# Mutating a nanobody against a Eubacteriales DNA-binding protein

The target, a DNA-binding protein from Eubacteriales: MQRIRTIDKAYDELKAKDPETAISRHLVRQMVKQGVVPSLPSGNKRLVDVDVLEERIRKIVTGGTIE

The starting nanobody, numbered sequentially like the target: QVQLQESGGGLVQAGGSLRLSCAASGSISNIFYTGWYRQAPGKEREFVAGIFIDGTTIYADSVKGRFTISRDNAKNTVYLQMNSLKPEDTAVYYCAVGLATGGYYTSGDAKPYYYWGQGTQVTVSS

This is the structural model for those sequences.
């Protein structure tokens, strides 16, 4: 089952999984707003796949974004 | 298009310091992230430090407390201050920038664009 969440809920799950993360709620919002992470409109909110969000953060941190 | 120019590498004795610079030019308004990476001979490229558009910084555990990433927006330049250098820090250091697509998108096929510098050699002698 895909983990589709609003931006804020996605951040809550990311923070719960890694409480020591330096990634802030504001940064996650900017990642979505600036097109770093794909999202779907849902009313006045955006929905994201939490697994995709985590993957993008991981690629940045590990330097695995060679494309 | 974005062009990156690293500078500040060189030879230094263990315990010494170097300051690397990554100057960005071209179409730089959409830079979301700048990172430093390094690659020693025969090893995979590894993350060193990064700075996001909002000023958030992240560091590899191996460099925390010794290296500091900072940004001068007026010069479009990101710095890596490297203190207490060790022989194991010897590598080619690369900067890379990640560009945002500039707005919301709904496809998993779209990806941020990344540009890499050509690298600068850092050699730490024992």
């Amino acid at each position: 089952m895909q983990r589709i969440r609003t931006i804020d809920k996605a951040y809550d799950e990311l923070k719960a999984k890694d409480p020591e993360t330096a990634i802030s709620r504001h940064l996650v919002r900017q990642m979505v707003k600036q097109g770093v992470v794909p999202s779907l409109p849902s009313g006045n909110k955006r929905l994201v796949d939490v697994d995709v969000l985590e993957e993008r953060i991981r690629k940045i941190v590990t330097g695995g974004t060679i494309e | 298009q974005v062009q990156l120019q690293e500078s500040g590498g060189g030879l230094v004795q263990a315990g010494g310091s170097l300051r690397l610079s990554c100057a960005a030019s071209g179409s730089i308004s959409n830079i979301f992230y700048t990172g430093w990476y390094r690659q020693a001979p025969g090893k995979e490229r590894e993350f060193v430090a990064g700075i996001f558009i909002d000023g958030t910084t992240i560091y590899a555990d191996s460099v925390k407390g010794r290296f500091t990433i900072s940004r001068d927006n007026a010069k479009n330049t990101v710095y890596l201050q490297m203190n207490s250098l060790k022989p194991e820090d010897t590598a080619v250091y690369y900067c890379a920038v990640g560009l945002a697509t500039g707005g919301y998108y709904t496809s998993g096929d779209a990806k941020p664009y990344y540009y890499w510098g050509q690298g600068t050699q850092v050699t730490v002698s024992s």

All structures and binding effects here come from computation, not measurement.

1. The first candidate is G98Q/Y105W, both in the nanobody's CDR3. G98 has no steady contact, while Y105 lies against target G35, V37 and P38 and hydrogen-bonds to R56. The pair is likely to be highly beneficial for binding, and becomes the baseline. Q98 now hydrogen-bonds to target R56 and touches I60. W105 keeps the tyrosine's backbone bond to target S39 and adds V36 and I66. A larger ring probably suits this nonpolar patch, though either mutation could be driving the gain.

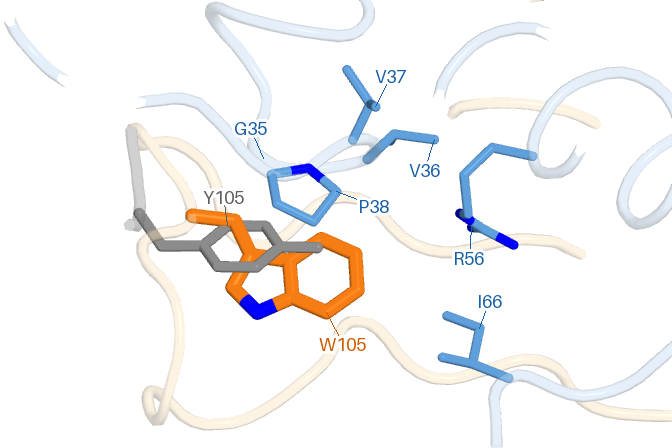
Y105W near target G35, V36, V37, P38, R56 and I66, with the old side chain gray, the new one orange and target residues blue. Dashes in these pictures mark polar contacts in a single prediction; the discussion ignores those that don't recur across predictions.

2. F52L changes a CDR2 ring that rests on target I23 and L27. The variant is expected to fall far short of the baseline. No reliable binding pose emerges. Leucine is still hydrophobic, so the site seems to need the size or flat face of phenylalanine.

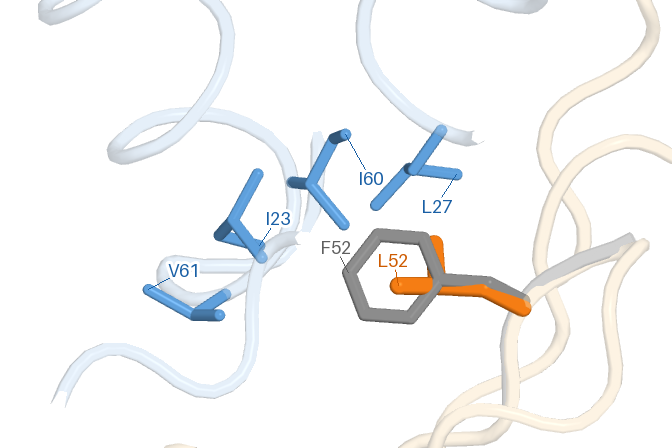
F52L near target I23, L27, I60 and V61.

3. F32G alters a CDR1 residue that touches target L27, Q30, M31, V36 and I60. Swapped into the baseline, it is predicted to impair binding severely. The nanobody has no convincing placement, probably because glycine offers nothing to cover this largely hydrophobic surface.

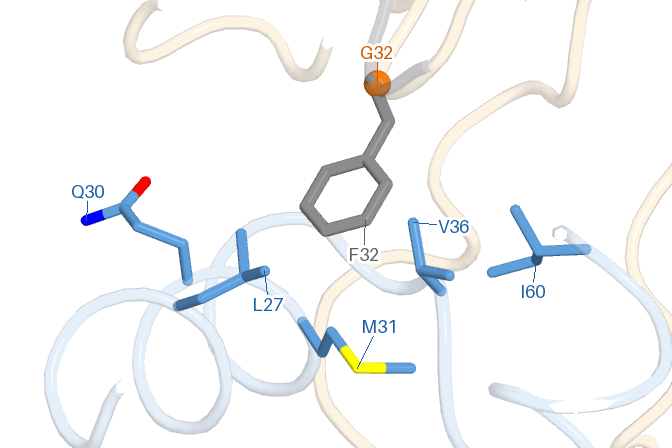
F32G laid onto the earlier pose, near target L27, Q30, M31, V36 and I60.

4. Next is Y104S in CDR3, where the tyrosine lies against target V32, K33 and R46. The computed result is a large loss relative to the baseline. Serine makes no lasting contact, the pose shifts, and the hydrogen bonds from nanobody Q98 to target R56 and from G103 to target G35 disappear. The ring may help hold the whole loop in place.

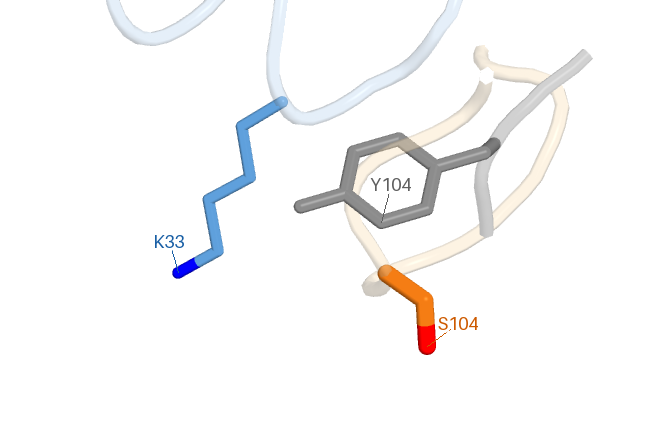
Y104S near target K33, with the old binder laid onto the new pose.

5. T101I replaces a CDR3 threonine that hydrogen-bonds to the backbone of target Q34. The modeled complex suggests tighter binding, and this becomes the baseline. I101 makes backbone bonds to both Q34 and G35 of the target and rests against G35, while nanobody G103 gains a backbone bond to Q34. A nonpolar side chain may seat the loop better where the target's helix ends.

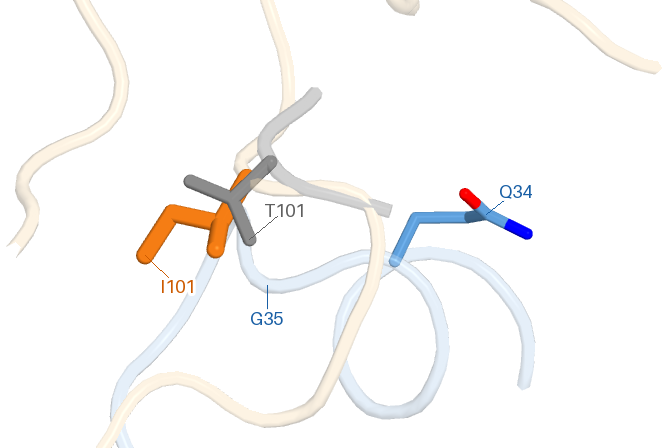
T101I near target Q34 and G35.

6. A100P changes the neighboring CDR3 alanine, which touches target Q34. It is likely to be very detrimental to binding. The complex cannot be modeled with confidence. Proline restricts the backbone and lacks an amide hydrogen, so it could distort the stretch that pairs with the target's main chain.

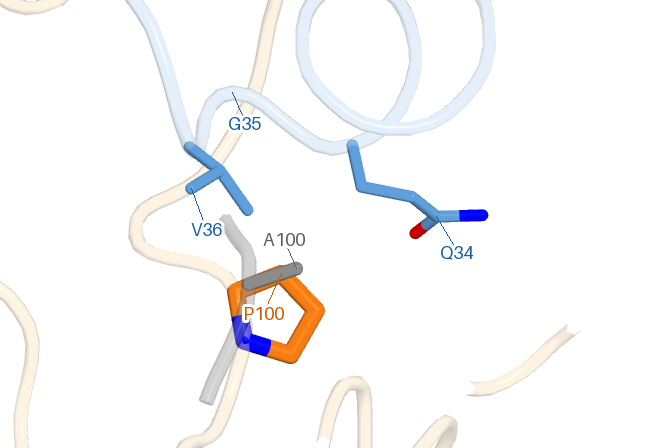
A100P near target Q34, G35 and V36.

7. I58R/I101V alters a CDR2 contact with target V61 and the CDR3 contact with target Q34 and G35. The candidate is expected to fall short of the baseline. Both new residues keep the same partners, and a few contacts even appear elsewhere, so the contacts do not explain the loss.

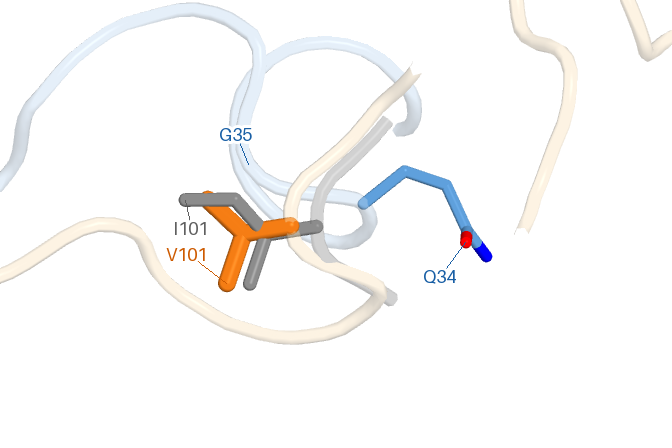
I101V near target Q34 and G35.

8. K111E reverses the charge of a CDR3 lysine with no steady contact in the baseline. The change is predicted to boost binding and is carried forward. E111 forms a salt bridge with target R56. In the starting design the lysine sat close to target K59, so an acid plausibly fits this positive patch better than a base.

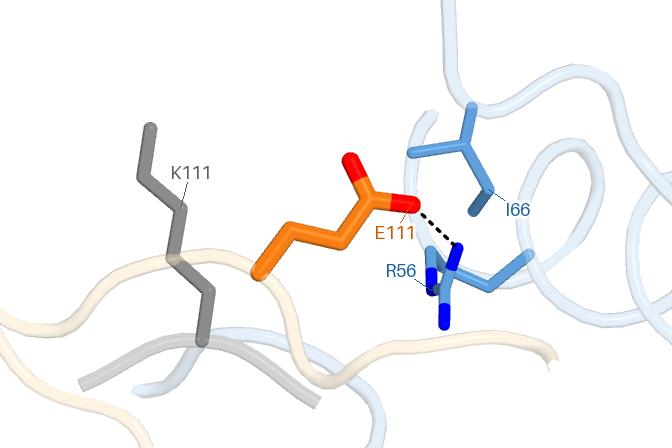
K111E near target R56 and I66.

9. D54H/W105Q changes CDR2's contact with target H26, along with the tryptophan spanning target G35 to P38 and R56. The computed outcome is a large loss against the baseline, with no dependable pose. Trading a broad ring for a polar amide is a plausible cause, but the histidine may also contribute.

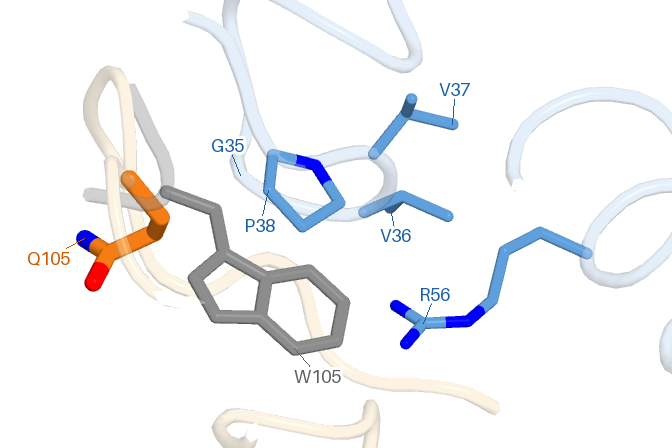
W105Q near target G35, V36, V37, P38 and R56.

10. In D54W/G102T, the old aspartate touches target H26, and the CDR3 glycine makes a backbone bond with target Q34. Modeling suggests much looser binding, and the nanobody finds no clear position. Tryptophan might crowd the target's helix, or threonine might disfavor a loop shape that glycine allows. This candidate cannot separate the two.

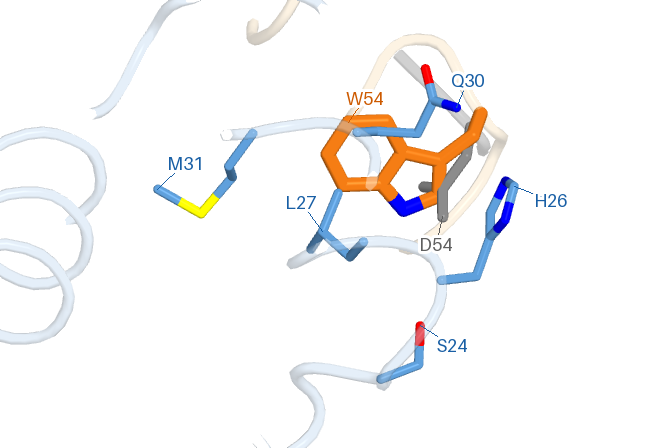
D54W laid onto the earlier pose, near target S24, H26, L27, Q30 and M31.

11. I101T/W105P/Y114S is a triple mutation in CDR3. I101 pairs with target Q34 and G35, W105 covers G35 to P38 and R56, and Y114 meets I60 and G63. The set is likely to be strongly detrimental to binding. T101 keeps only the Q34 backbone bond, P105 merely grazes the target and loses the S39 bond, and S114 has no steady partner. With all three contacts reduced, the blame may well be shared.

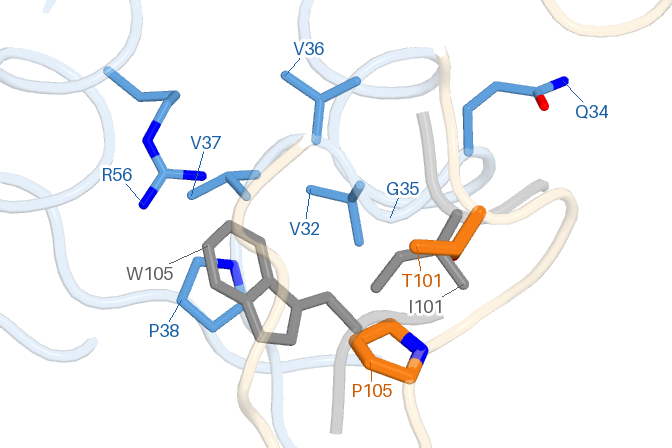
W105P and I101T near target V32, Q34, G35, V36, V37, P38 and R56.

12. Q98V/I101N/Y104G also stays within CDR3. Q98 contacts target R56 and I60, I101 contacts Q34 and G35, and Y104 contacts V32, K33 and R46. The variant is expected to trail the baseline by a wide margin. V98 loses both partners, N101 and G104 only brush the target, and nanobody G103 loses its backbone bonds. Backbone pairing here seems to depend on the side chains around it.

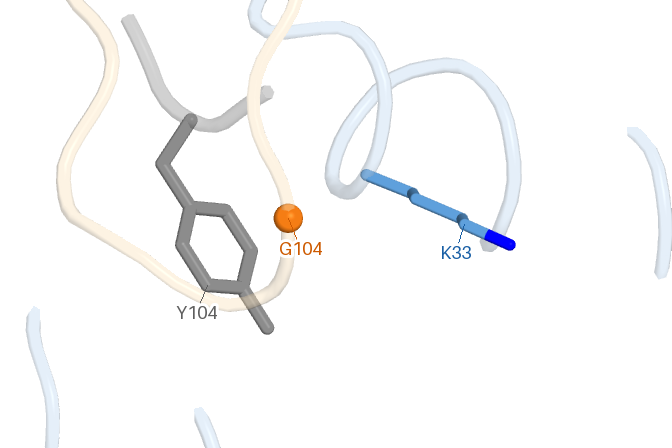
Y104G near target K33, with the old binder laid onto the new pose.

13. I28T/I53F/I58V changes one isoleucine in CDR1 and two in CDR2. Only I58 has a steady contact, with target V61. Together they are predicted to boost binding, and become the baseline. F53 reaches target L27 and Q30, T28 remains out of contact, and V58 lightly touches A22 and V61. Nanobody Y33 and Y37 gain hydrogen bonds to the target's backbone. The added ring is an appealing explanation, but it is not tested alone.

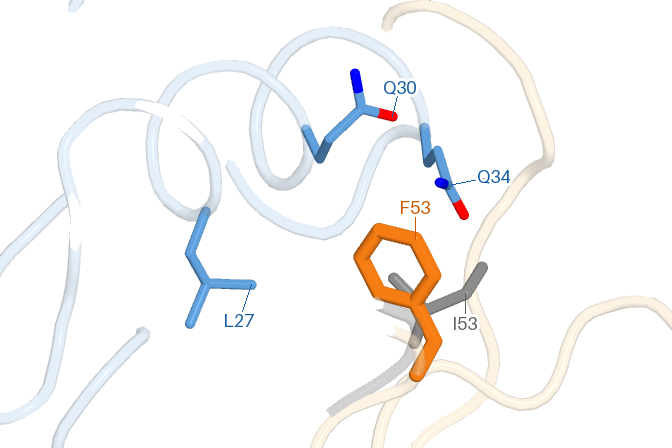
I53F near target L27, Q30 and Q34.

14. Q98G/W105Y/E111K restores three starting residues in CDR3. In the baseline all three positions contact target R56, with Q98 also reaching I60, W105 covering G35 to P38, and E111 also forming a salt bridge with K59. The computed result is a large loss. G98 and K111 make no steady contact, and Y105 hydrogen-bonds to target R56 but misses V36. This supports the value of the earlier mutations as a group.

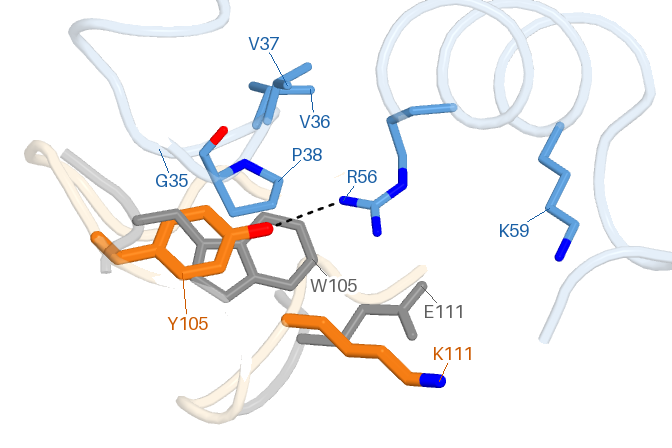
W105Y and E111K near target G35, V36, V37, P38, R56 and K59.

15. Y33P/F53V replaces two rings: CDR1's Y33, which meets target I60 and V61, and CDR2's F53, which meets target L27 and Q30. The model suggests far looser binding and yields no trustworthy pose. Both replacements offer less surface, and proline may also bend CDR1, so either could be responsible.

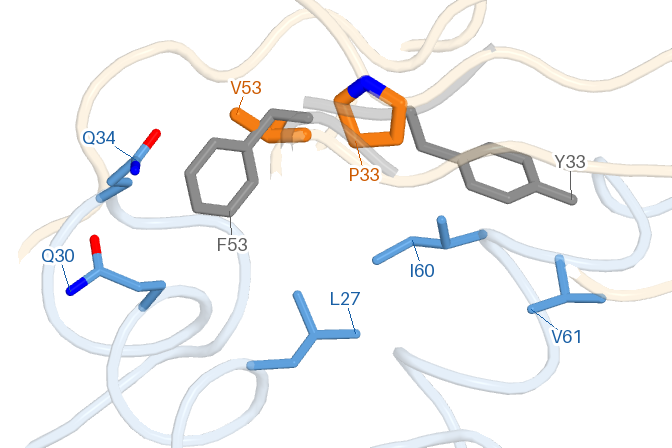
Y33P and F53V laid onto the earlier pose, near target L27, Q30, Q34, I60 and V61.

16. F32I returns to the CDR1 ring, which now touches target L27, Q30, M31, Q34 and V36. It is likely to be very detrimental to binding. As with glycine, no credible pose results. Hydrophobicity alone appears insufficient, and the reach and flat shape of the ring probably matter.

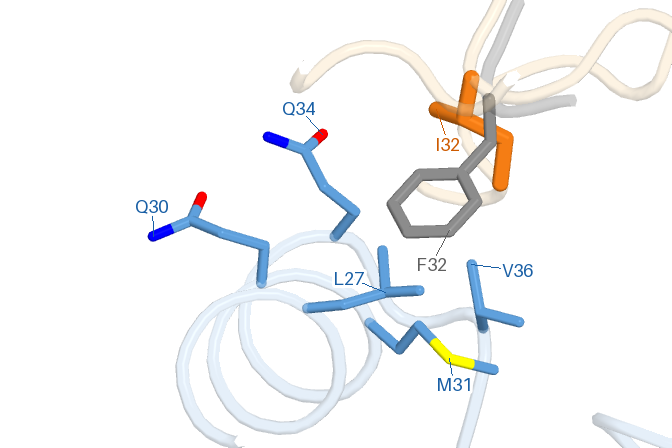
F32I near target L27, Q30, M31, Q34 and V36.

The best design is candidate 13, carrying I28T/I53F/I58V/G98Q/T101I/Y105W/K111E. It has a confidently modeled interface and is predicted to bind far better than the start.

Its sequence: QVQLQESGGGLVQAGGSLRLSCAASGSTSNIFYTGWYRQAPGKEREFVAGIFFDGTTVYADSVKGRFTISRDNAKNTVYLQMNSLKPEDTAVYYCAVQLAIGGYWTSGDAEPYYYWGQGTQVTVSS

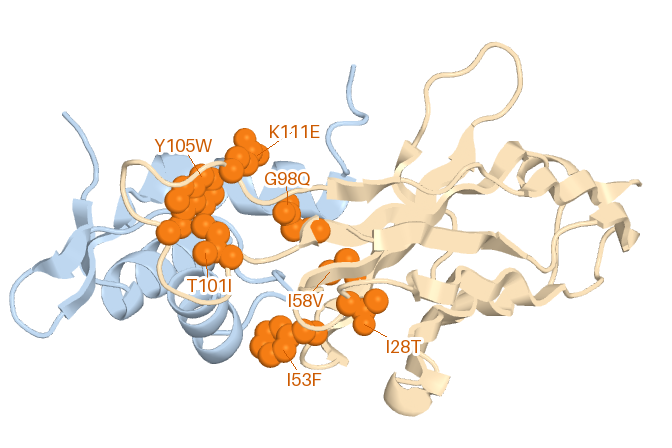
The whole final complex, with the target pale blue, the nanobody pale orange and side chains that differ from the start as orange spheres.

So what does this target want? The predictions favor aromatic rings on its hydrophobic surfaces. Nanobody F32 and F52 cover the region around target I23, L27, M31 and V36, and Y104 lies against V32, K33 and R46. Each has support from single mutations. F53 beside target L27, W105 over G35 to P38, and Y33 and Y114 near I60 fit the same pattern, though they are only tested in combinations.

Along target Q34 and G35, the predictions favor a CDR3 that pairs backbone to backbone, with alanine at 100, isoleucine at 101 and the glycines at 102 and 103 retained. Near the target's basic R56 and K59, they favor an acid at 111, and the best design also places Q98 to hydrogen-bond with R56.

The changes they disfavor are shrinking the rings, even to leucine at 52 or isoleucine at 32, putting proline at 100, and keeping a lysine at 111 beside the target's positive patch.